# Interface substitutions in a nanobody against a 4Fe-4S ferredoxin-type protein

The target is a 4Fe-4S ferredoxin-type domain-containing protein.

Target sequence: MENIVSEKIDRRKFLAGAGAGSLVLVSLGGCGSSQVRQPGTPHYGMVFDQNKCVGCRDCRIACNETNKLPKGVTRLLLELQDDKIEGKRGYAADRRYVRVSCQQCSDAPCVTVCPTGAAHRDPKTGIVTMYADKCVGCKYCIVACPYNARFINEETKVADNCDFCLHTRLEKGQQPACVEACKYDALVFGDLNDPNSYINKLLAVKDSVRIRPELGTEPSLRYIPIVKQGV

Starting nanobody, numbered sequentially along the chain: EVQLVESGGGLVQAGGSLRLSCAASGRTFRTYYMGWFRQAPGKERTFVARINYGSSDIYYADSVKGRFTISRDNAKNTVYLQMNSLKPEDTAIYYCAAVAVLLSEEGWQYWGQGTQVTVSS

Predicted structure:
């Protein structure tokens, strides 16, 4: 089950970034003070439930529209797994999907390698995002990301990532566009530091996995793997 | 469609009590803060109280601390405001509101129609 999501990482880009040595894991509370969330701030996370996703891609469309992404780039991909389960939801192709995006790492290589501080952890929310005016387009964050989640927005010339819609929605009190757009409740967003939050109650009763947890990046996204019927 | 519907308003003597209810429908609110605001005649709408889904993050305006209690029944998708020791200055239209992410006390996403509370001296 966990190998399904861990295979989505581009080895060539990962090795190039990791080969620079700047991806050595930084432990929380010890060495990388810029990576540590301030006490009392939230720790936002997201859960994607593969069992509920039907592959409609409304989440990607809403993300691209809300965040004004140019053609040819996206903050999230809904990648098809090869493992099919026929007829389960009344569709001819009951395919399995993985929502691949920035993992909002607690120990983020993209922040560590950024020479200008453009890639940073927002001090109020703990969310990894970009100061557009500080980005010089060097692409170090793109090479360093083991999830291939960073890209250059060719209209702004700024390296971009999924920031949970921090500036386009969260600051307006709204949940991320992908969560709002999903009609099947496959996406849950919330504060992982609140033990009584709905996201934590969900994670307490459902088995979930992280993508490449062995890297020590500490992803904030979790995945509820598909349950195959007829096994 | 999303609806927040307040009830329980009315006329009450100073020192009395009222319990307001807000029934939410048309979407899930399991990740939302719910709250109460009020607008006195000729005044701007002001914050009263808020509560998160798990009832672990509760906050009151100074003017109502110790007198008002916000609570939430997630099974009924309903938020309550118990108002005790009411004063004439509590006279206002009380509005229920909801917001998914609370980064400021302003910018709440959903609003009810309001319920009148009048406190006579």
């Amino acid at each position: 089950m966990e190998n399904i999501v861990s295979e989505k990482i581009d080895r060539r880009k990962f090795l190039a970034g990791a080969g620079a040595g700047s991806l050595v894991l930084v432990s929380l509370g010890g060495c990388g003070s810029s990576q540590v969330r301030q006490p009392g701030t939230p720790h936002y996370g997201m859960v994607f439930d593969q069992n509920k996703c039907v592959g409609c891609r409304d989440c990607r469309i809403a993300c691209n529209e809300t965040n004004k992404l140019p053609k040819g780039v996206t903050r999230l991909l809904l990648e098809l797994q090869d493992d099919k389960i026929e007829g389960k939801r009344g569709y001819a192709a009951d395919r399995r999907y993985v929502r691949v995006s920035c993992q909002q790492c607690s120990d983020a290589p993209c922040v560590t390698v950024c020479p200008t501080g453009a890639a940073h952890r927002d001090p109020k929310t703990g969310i990894v995002t970009m100061y557009a005016d500080k980005c010089v387009g060097c692409k170090y964050c793109i090479v360093a990301c083991p999830y291939n989640a960073r890209f250059i927005n060719e209209e702004t010339k700024v390296a971009d990532n999924c920031d949970f819609c921090l500036h386009t929605r969260l600051e307006k009190g709204q949940q991320p566009a992908c969560v709002e757009a999903c009609k099947y409740d496959a996406l849950v967003f919330g504060d992982l530091n609140d033990p009584n939050s709905y996201i934590n109650k969900l994670l307490a009763v459902k088995d979930s996995v992280r993508i490449r947890p062995e890297l020590g990046t500490e992803p904030s996204l979790r995945y509820i793997p598909i349950v195959k019927q007829g096994v | 469609e999303v609806q927040l519907v307040e009830s329980g308003g009315g006329l009450v003597q100073a020192g009395g009590s009222l319990r307001l209810s807000c029934a939410a429908s048309g979407r899930t609110f399991r990740t939302y803060y719910m709250g109460w605001f009020r607008q006195a005649p000729g005044k701007e709408r002001t914050f009263v109280a808020r509560i998160n889904y798990g009832s672990s993050d509760i906050y009151y305006a100074d003017s109502v601390k110790g007198r008002f209690t916000i609570s939430r029944d997630n099974a009924k998708n309903t938020v309550y405001l118990q108002m005790n020791s009411l004063k004439p200055e509590d006279t206002a239209i009380y509005y229920c509101a909801a917001v998914a992410v609370l980064l400021s006390e302003e910018g709440w996403q959903y609003w009810g129609q309001g319920t009148q509370v009048t406190v006579s001296s």

Nothing is measured in the laboratory: all structures are predicted, and each effect is judged by the prediction model's interface score.

## Design 1

Arg30Met + Ser56Val is far inferior to the starting nanobody by the score, so the start remains the working design. Binder Arg30, in CDR1, forms a salt bridge with target Asp185 and lies against target Tyr198, while Ser56, in CDR2, hydrogen-bonds to target Asp194. The variant cannot be placed reliably, plausibly because hydrophobic side chains can supply neither polar interaction.

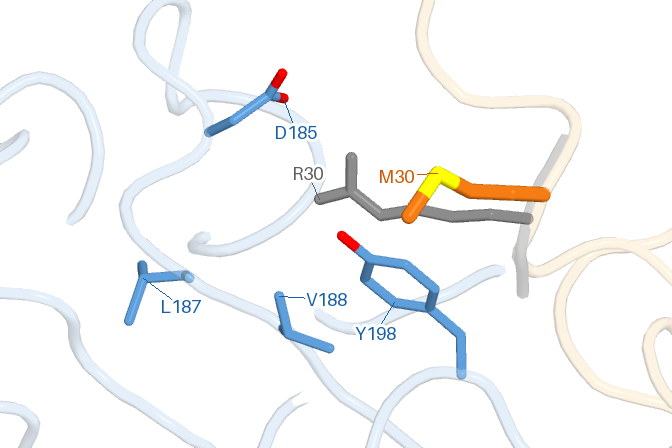
Arg30Met overlaid on the earlier pose, with the old side chain gray, the new one orange, and target Asp185, Leu187, Val188 and Tyr198 blue. Each close-up shows one of several predicted models, with close polar atoms joined by dashes; some don't hold up in repeat predictions, and the text doesn't count them.

## Design 2

With Arg30Asp + Ser56Asp + Gly107Ser, the score is far inferior. No dependable pose emerges, but the starting geometry would put the new carboxylates near target Asp185 and Asp194, making repulsion a likely cause. Binder Gly107, in CDR3, only grazes target Lys172 and Gly173, and the effect of replacing it cannot be separated.

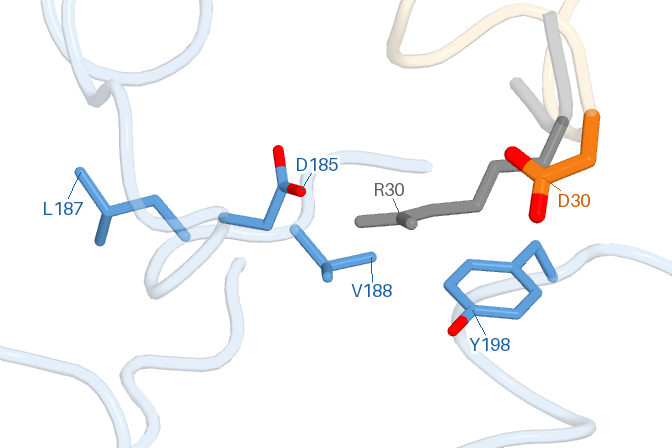
Arg30Asp with target Asp185, Leu187, Val188 and Tyr198.

## Design 3

Tyr32Asn + Tyr53Asn + Tyr110Phe proves inferior by a wide margin. In the working design, binder Tyr53 rests on target Tyr198, whereas binder Tyr32 and Tyr110 make only marginal contact around target Glu180. Lost aromatic packing at position 53 may contribute, although the variant's placement is too uncertain to show this.

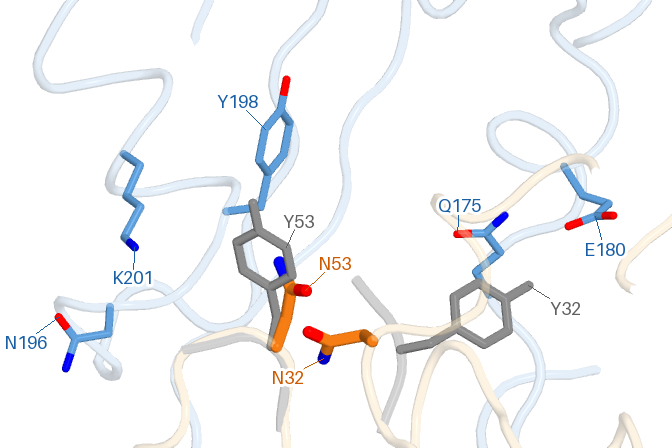
Tyr53Asn and Tyr32Asn overlaid on the earlier pose, with target Gln175, Glu180, Asn196 and Tyr198.

## Design 4

Thr31Ser + Gly107Asn + Gln109Ala is far superior by the score and becomes the working design. Binder Thr31 hydrogen-bonds to target Gln175 and contacts target Tyr198; Ser31 instead makes a backbone hydrogen bond to Gln175. In CDR3, two glancing contacts become definite: Asn107 bonds backbone to backbone with target Gly173, and Ala109 sits against the same glycine.

The pose also shifts. Binder Arg27 trades its salt bridge with target Glu180 for one with Asp185 and bonds to the backbone of target Cys182. Binder Tyr32 settles against target Gln175, while Val101 loses its contacts with target Gly173. Smaller side chains at 31 and 109 may permit this reseating, but no single substitution can be credited.

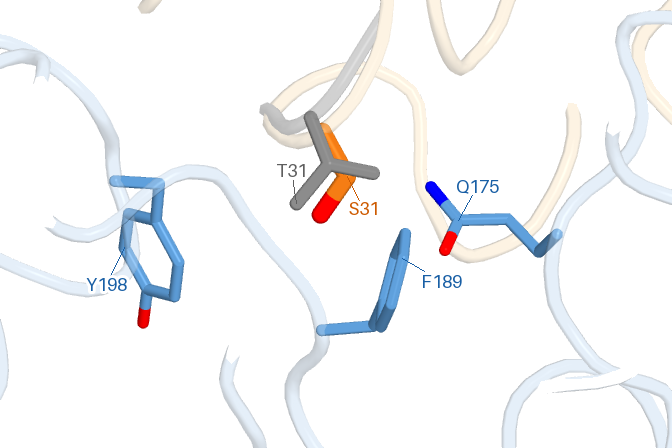
Thr31Ser with target Gln175, Phe189 and Tyr198.

## Design 5

Tyr53Arg + Ser56Asn + Tyr110Gln gives a much inferior score and no trustworthy pose. Binder Tyr53 lies against target Tyr198 and Lys201, so arginine would bring a positive charge toward the lysine. Asparagine may also fit poorly where the shorter Ser56 hydrogen-bonds to target Asn196. Binder Tyr110 only brushes target Arg169 and Gln174.

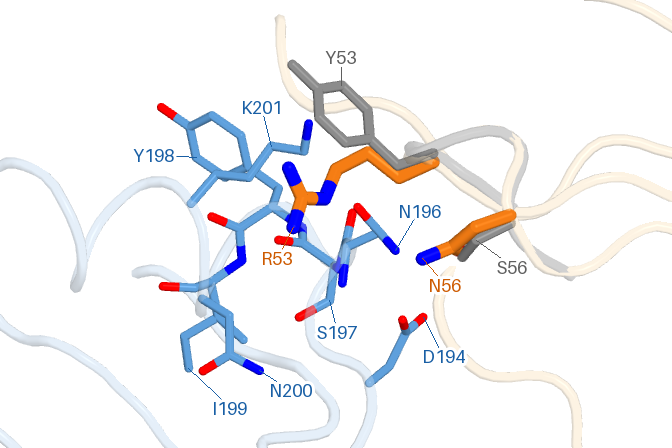
Tyr53Arg and Ser56Asn overlaid on the earlier pose, with target Asp194, Asn196, Tyr198 and Lys201.

## Design 6

For Arg30Tyr + Val99Leu + Tyr110Arg, the result is far inferior by the score. In the working design, binder Arg30 both hydrogen-bonds to and leans on target Tyr198, and Val99 contacts target Gly173. The variant has no reliable placement. Leucine might crowd the glycine, and Arg110 might be repelled by target Arg169.

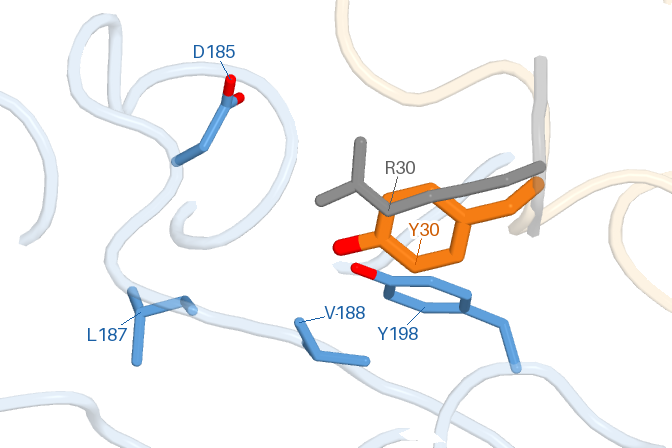
Arg30Tyr overlaid on the earlier pose, with target Asp185, Leu187, Val188 and Tyr198.

## Design 7

Tyr53Trp + Glu105Pro + Asn107Phe is inferior by the score. Binder Trp53 retains contact with target Tyr198 and Lys201 and adds Ser197. Phe107 lies against target Glu171 and Lys172 but lacks the backbone bond to Gly173. Binder Arg27 also loses its bond to target Cys182, and Val101 leaves target Phe189. The added aromatic surface apparently fails to offset these losses. Position 105 has no stable target contact before or after.

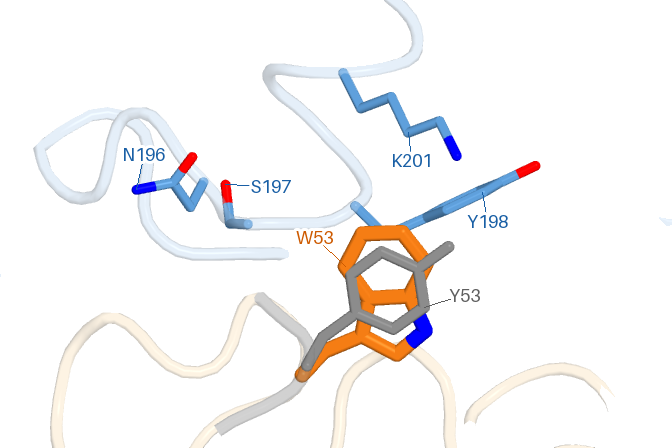
Tyr53Trp with target Asn196, Ser197, Tyr198 and Lys201.

## Design 8

Combining Tyr32Leu + Gly54Asn + Trp108Thr leaves the score far inferior and the pose unresolved. Binder Tyr32 rests on target Gln175 and hydrogen-bonds to Glu180, a bond that a leucine side chain cannot make. Binder Gly54 pairs with the backbone of target Asn196, an approach that a side chain could disturb. Trp108 scarcely reaches target Lys172, so any effect there may involve the shape of CDR3.

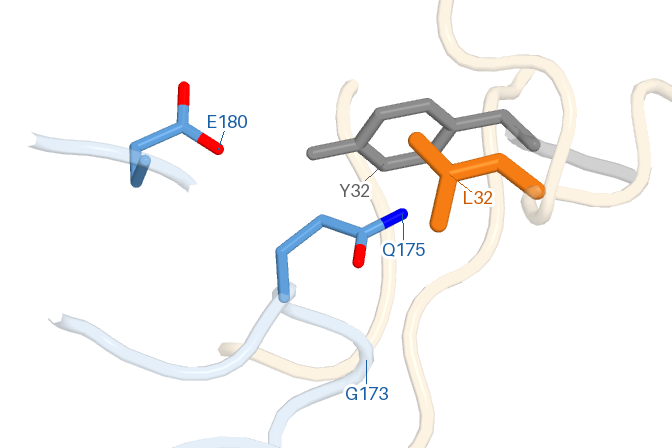
Tyr32Leu overlaid on the earlier pose, with target Gly173, Gln175 and Glu180.

## Design 9

Leu103Ile + Glu106Asp is superior by the score, and both substitutions enter the working design. Binder Ile103 keeps leucine's contacts with target Leu170 and Glu171 and adds Thr125, while Asn107 gains a hydrogen bond to the backbone of target Leu170. The beta-branched isomer may fit this partly hydrophobic patch more closely. Neither residue at 106 contacts the target steadily, though an indirect contribution remains possible.

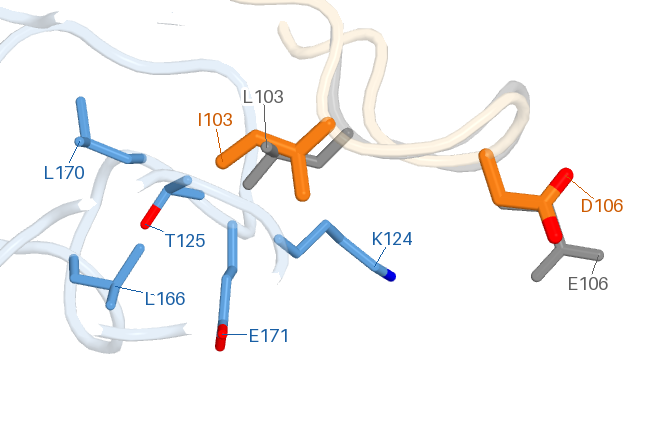
Leu103Ile and Glu106Asp with target Lys124, Thr125, Leu166, Leu170 and Glu171.

## Design 10

Ser31Asn + Gly54Gln scores as inferior to the working design. Binder Asn31 turns faint contacts into a hydrogen bond with target Gln175 and packing against Tyr198, while position 54 remains peripheral near target Asn196. However, binder Arg30 exchanges its hydrogen bond to target Tyr198 for a salt bridge with Asp185, and binder Tyr53 leaves that tyrosine. Binder Glu1 also loses its backbone bond to target Glu180. The local gain seems to come at the expense of other contacts.

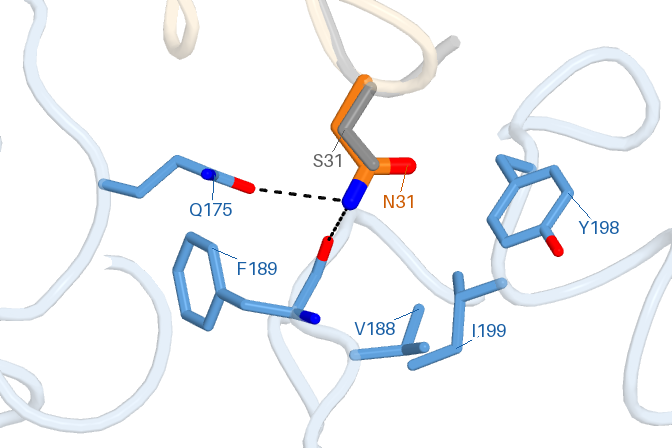
Ser31Asn with target Gln175, Val188, Phe189, Tyr198 and Ile199.

## Design 11

Arg30Lys + Tyr32Pro + Ala100Pro is greatly inferior by the score, with no credible pose. Binder Ala100 bonds backbone to backbone with target Gly173 and contacts Gln174 and Gln175. Proline lacks an amide hydrogen and restricts the backbone, so it could disrupt this arrangement. Pro32 also removes the tyrosine that bonds to target Glu180, and Lys30 may not reproduce arginine's fit against target Tyr198.

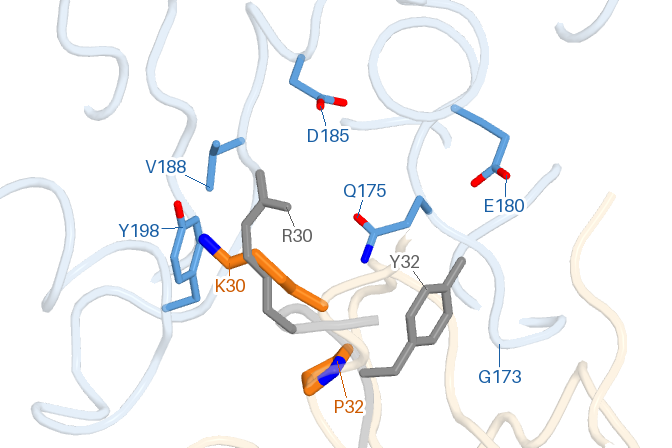
Arg30Lys and Tyr32Pro overlaid on the earlier pose, with target Gln175, Glu180, Asp185 and Tyr198.

## Design 12

After Arg30Phe + Asn52Tyr + Ile103Leu, the score is far inferior. Binder Phe30 still meets target Tyr198 but makes no hydrogen bond, and Leu103 keeps target Glu171 while losing Thr125 and Leu170. The hydrogen bonds from binder Glu1 to target Glu180 and from Asn107 to target Leu170 disappear, as does Ser56 packing against target Asn196. Binder Tyr52 gains packing against target Asn196 and Ser197, apparently too little to compensate.

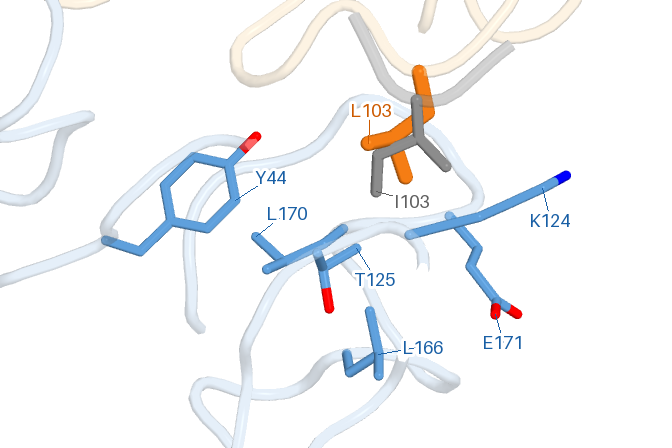
Ile103Leu with target Tyr44, Thr125, Leu166, Leu170 and Glu171.

## Design 13

Tyr53Leu + Val99Thr + Asn107Ser yields a superior score and is carried forward as the working design. Binder position 53 moves from target Tyr198 to Asn196 and Ser197, and Thr99 loosens its contact with target Gly173. Ser107 keeps the backbone bond to that glycine but gives up the bond to target Leu170, while Ala109 gains a backbone pairing with target Lys172.

That new pairing may explain the gain. The contacts are not decisive, however, since binder Tyr32 also stops packing against target Gln175 and Ser56 releases target Asn196.

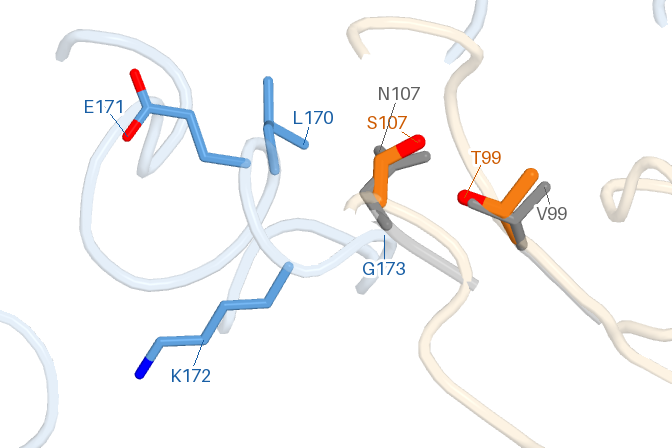
Asn107Ser and Val99Thr with target Leu170, Glu171, Lys172 and Gly173.

## Design 14

Arg27Leu + Thr99Ile + Tyr110Phe comes out inferior by the score. Binder Arg27 bonds to the backbones of target Glu180 and Cys182 and forms a salt bridge with Asp185, whereas Leu27 merely skims Glu180. Ile99 and Phe110 gain packing against target Gly173 and Gln174, respectively, and binder Arg30 takes over the salt bridge. Binder Ser107 and Ala109 lose their backbone pairings, although Ser107 finds the backbone of target Glu171. Nonpolar contact appears to be a poor exchange for this polar network.

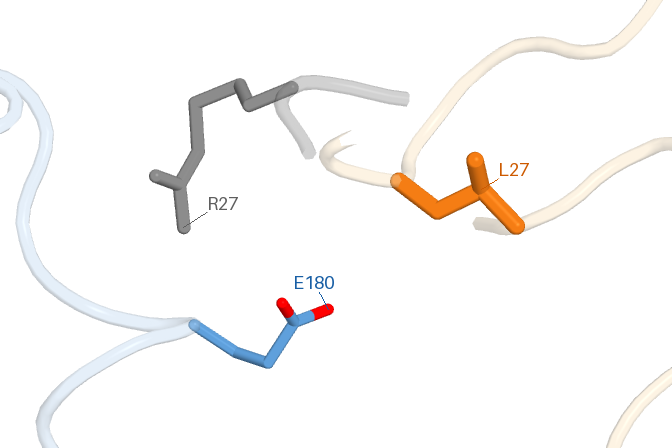
Arg27Leu with target Glu180, the earlier binder overlaid on the variant's pose.

## Design 15

Leu53Ser + Ser107Asn + Ala109Gln is far inferior by the score. Binder Ser53 has only slight contact with target Asp194 and Ser197 in place of leucine's packing. Gln109 lies against target Gly173 and Gln174, but the backbone bonds from binder positions 107 and 109 are both lost. Because Asn107 supports its bond in earlier designs containing Ala109, the bulkier glutamine is a plausible, unproven cause. New hydrogen bonds from binder Asn52 and Ser56 to target Asp194 do not rescue the score.

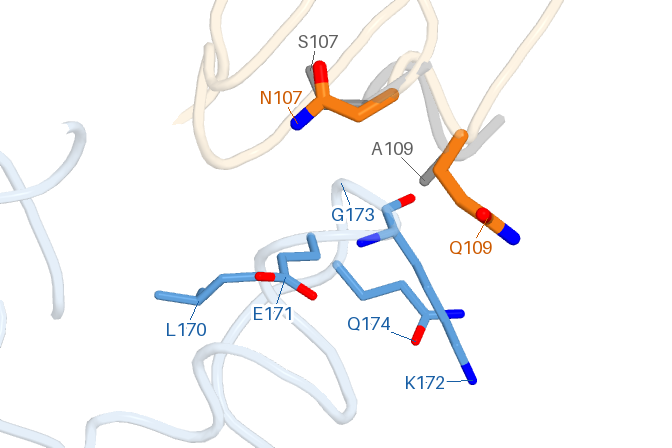
Ala109Gln and Ser107Asn with target Leu170, Glu171, Lys172, Gly173 and Gln174.

## Best design

Design 13 is the best overall, far superior to the start by the score and with a confidently predicted interface. It carries Thr31Ser + Tyr53Leu + Val99Thr + Leu103Ile + Glu106Asp + Gly107Ser + Gln109Ala.

Final sequence: EVQLVESGGGLVQAGGSLRLSCAASGRTFRSYYMGWFRQAPGKERTFVARINLGSSDIYYADSVKGRFTISRDNAKNTVYLQMNSLKPEDTAIYYCAATAVLISEDSWAYWGQGTQVTVSS

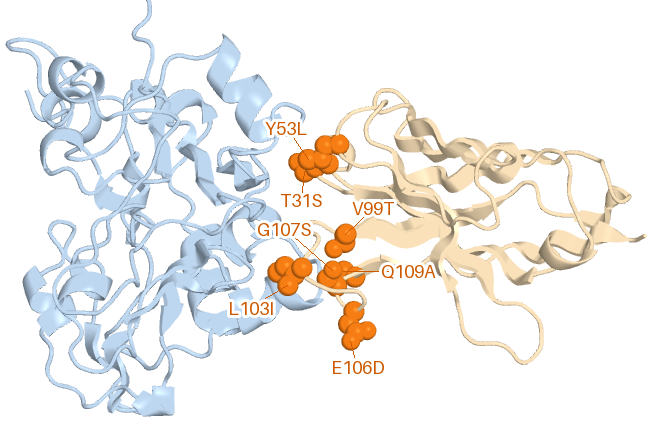
The final complex, with the target pale blue, the binder pale orange and side chains that differ from the start as orange spheres.

## What the predictions favor

Every design changes several residues, so preferences at individual positions are inferences. The predictions chiefly favor a CDR3 that pairs its backbone with target Lys172 and Gly173, using small residues such as binder Ala100, Ser107 and Ala109. Beside them, branched hydrophobic side chains suit target Leu170, with binder Val101 also reaching target Tyr44 and Ile103 reaching target Thr125.

In CDR1, they favor Arg27 for target Asp185 and the nearby backbone, and Arg30 against target Tyr198. Every design that replaces binder Arg30 or Tyr32 is far inferior by the score. In CDR2, leucine at 53 suits target Asn196 and Ser197, and tyrosine is workable, whereas asparagine, serine, arginine and tryptophan occur only in inferior designs.

The predictions disfavor acidic residues introduced opposite target Asp185 and Asp194, proline at binder positions 32 and 100, and bulky side chains at 107 and 109. Above all, they disfavor adding side-chain packing at the cost of the backbone hydrogen bonds around target Gly173.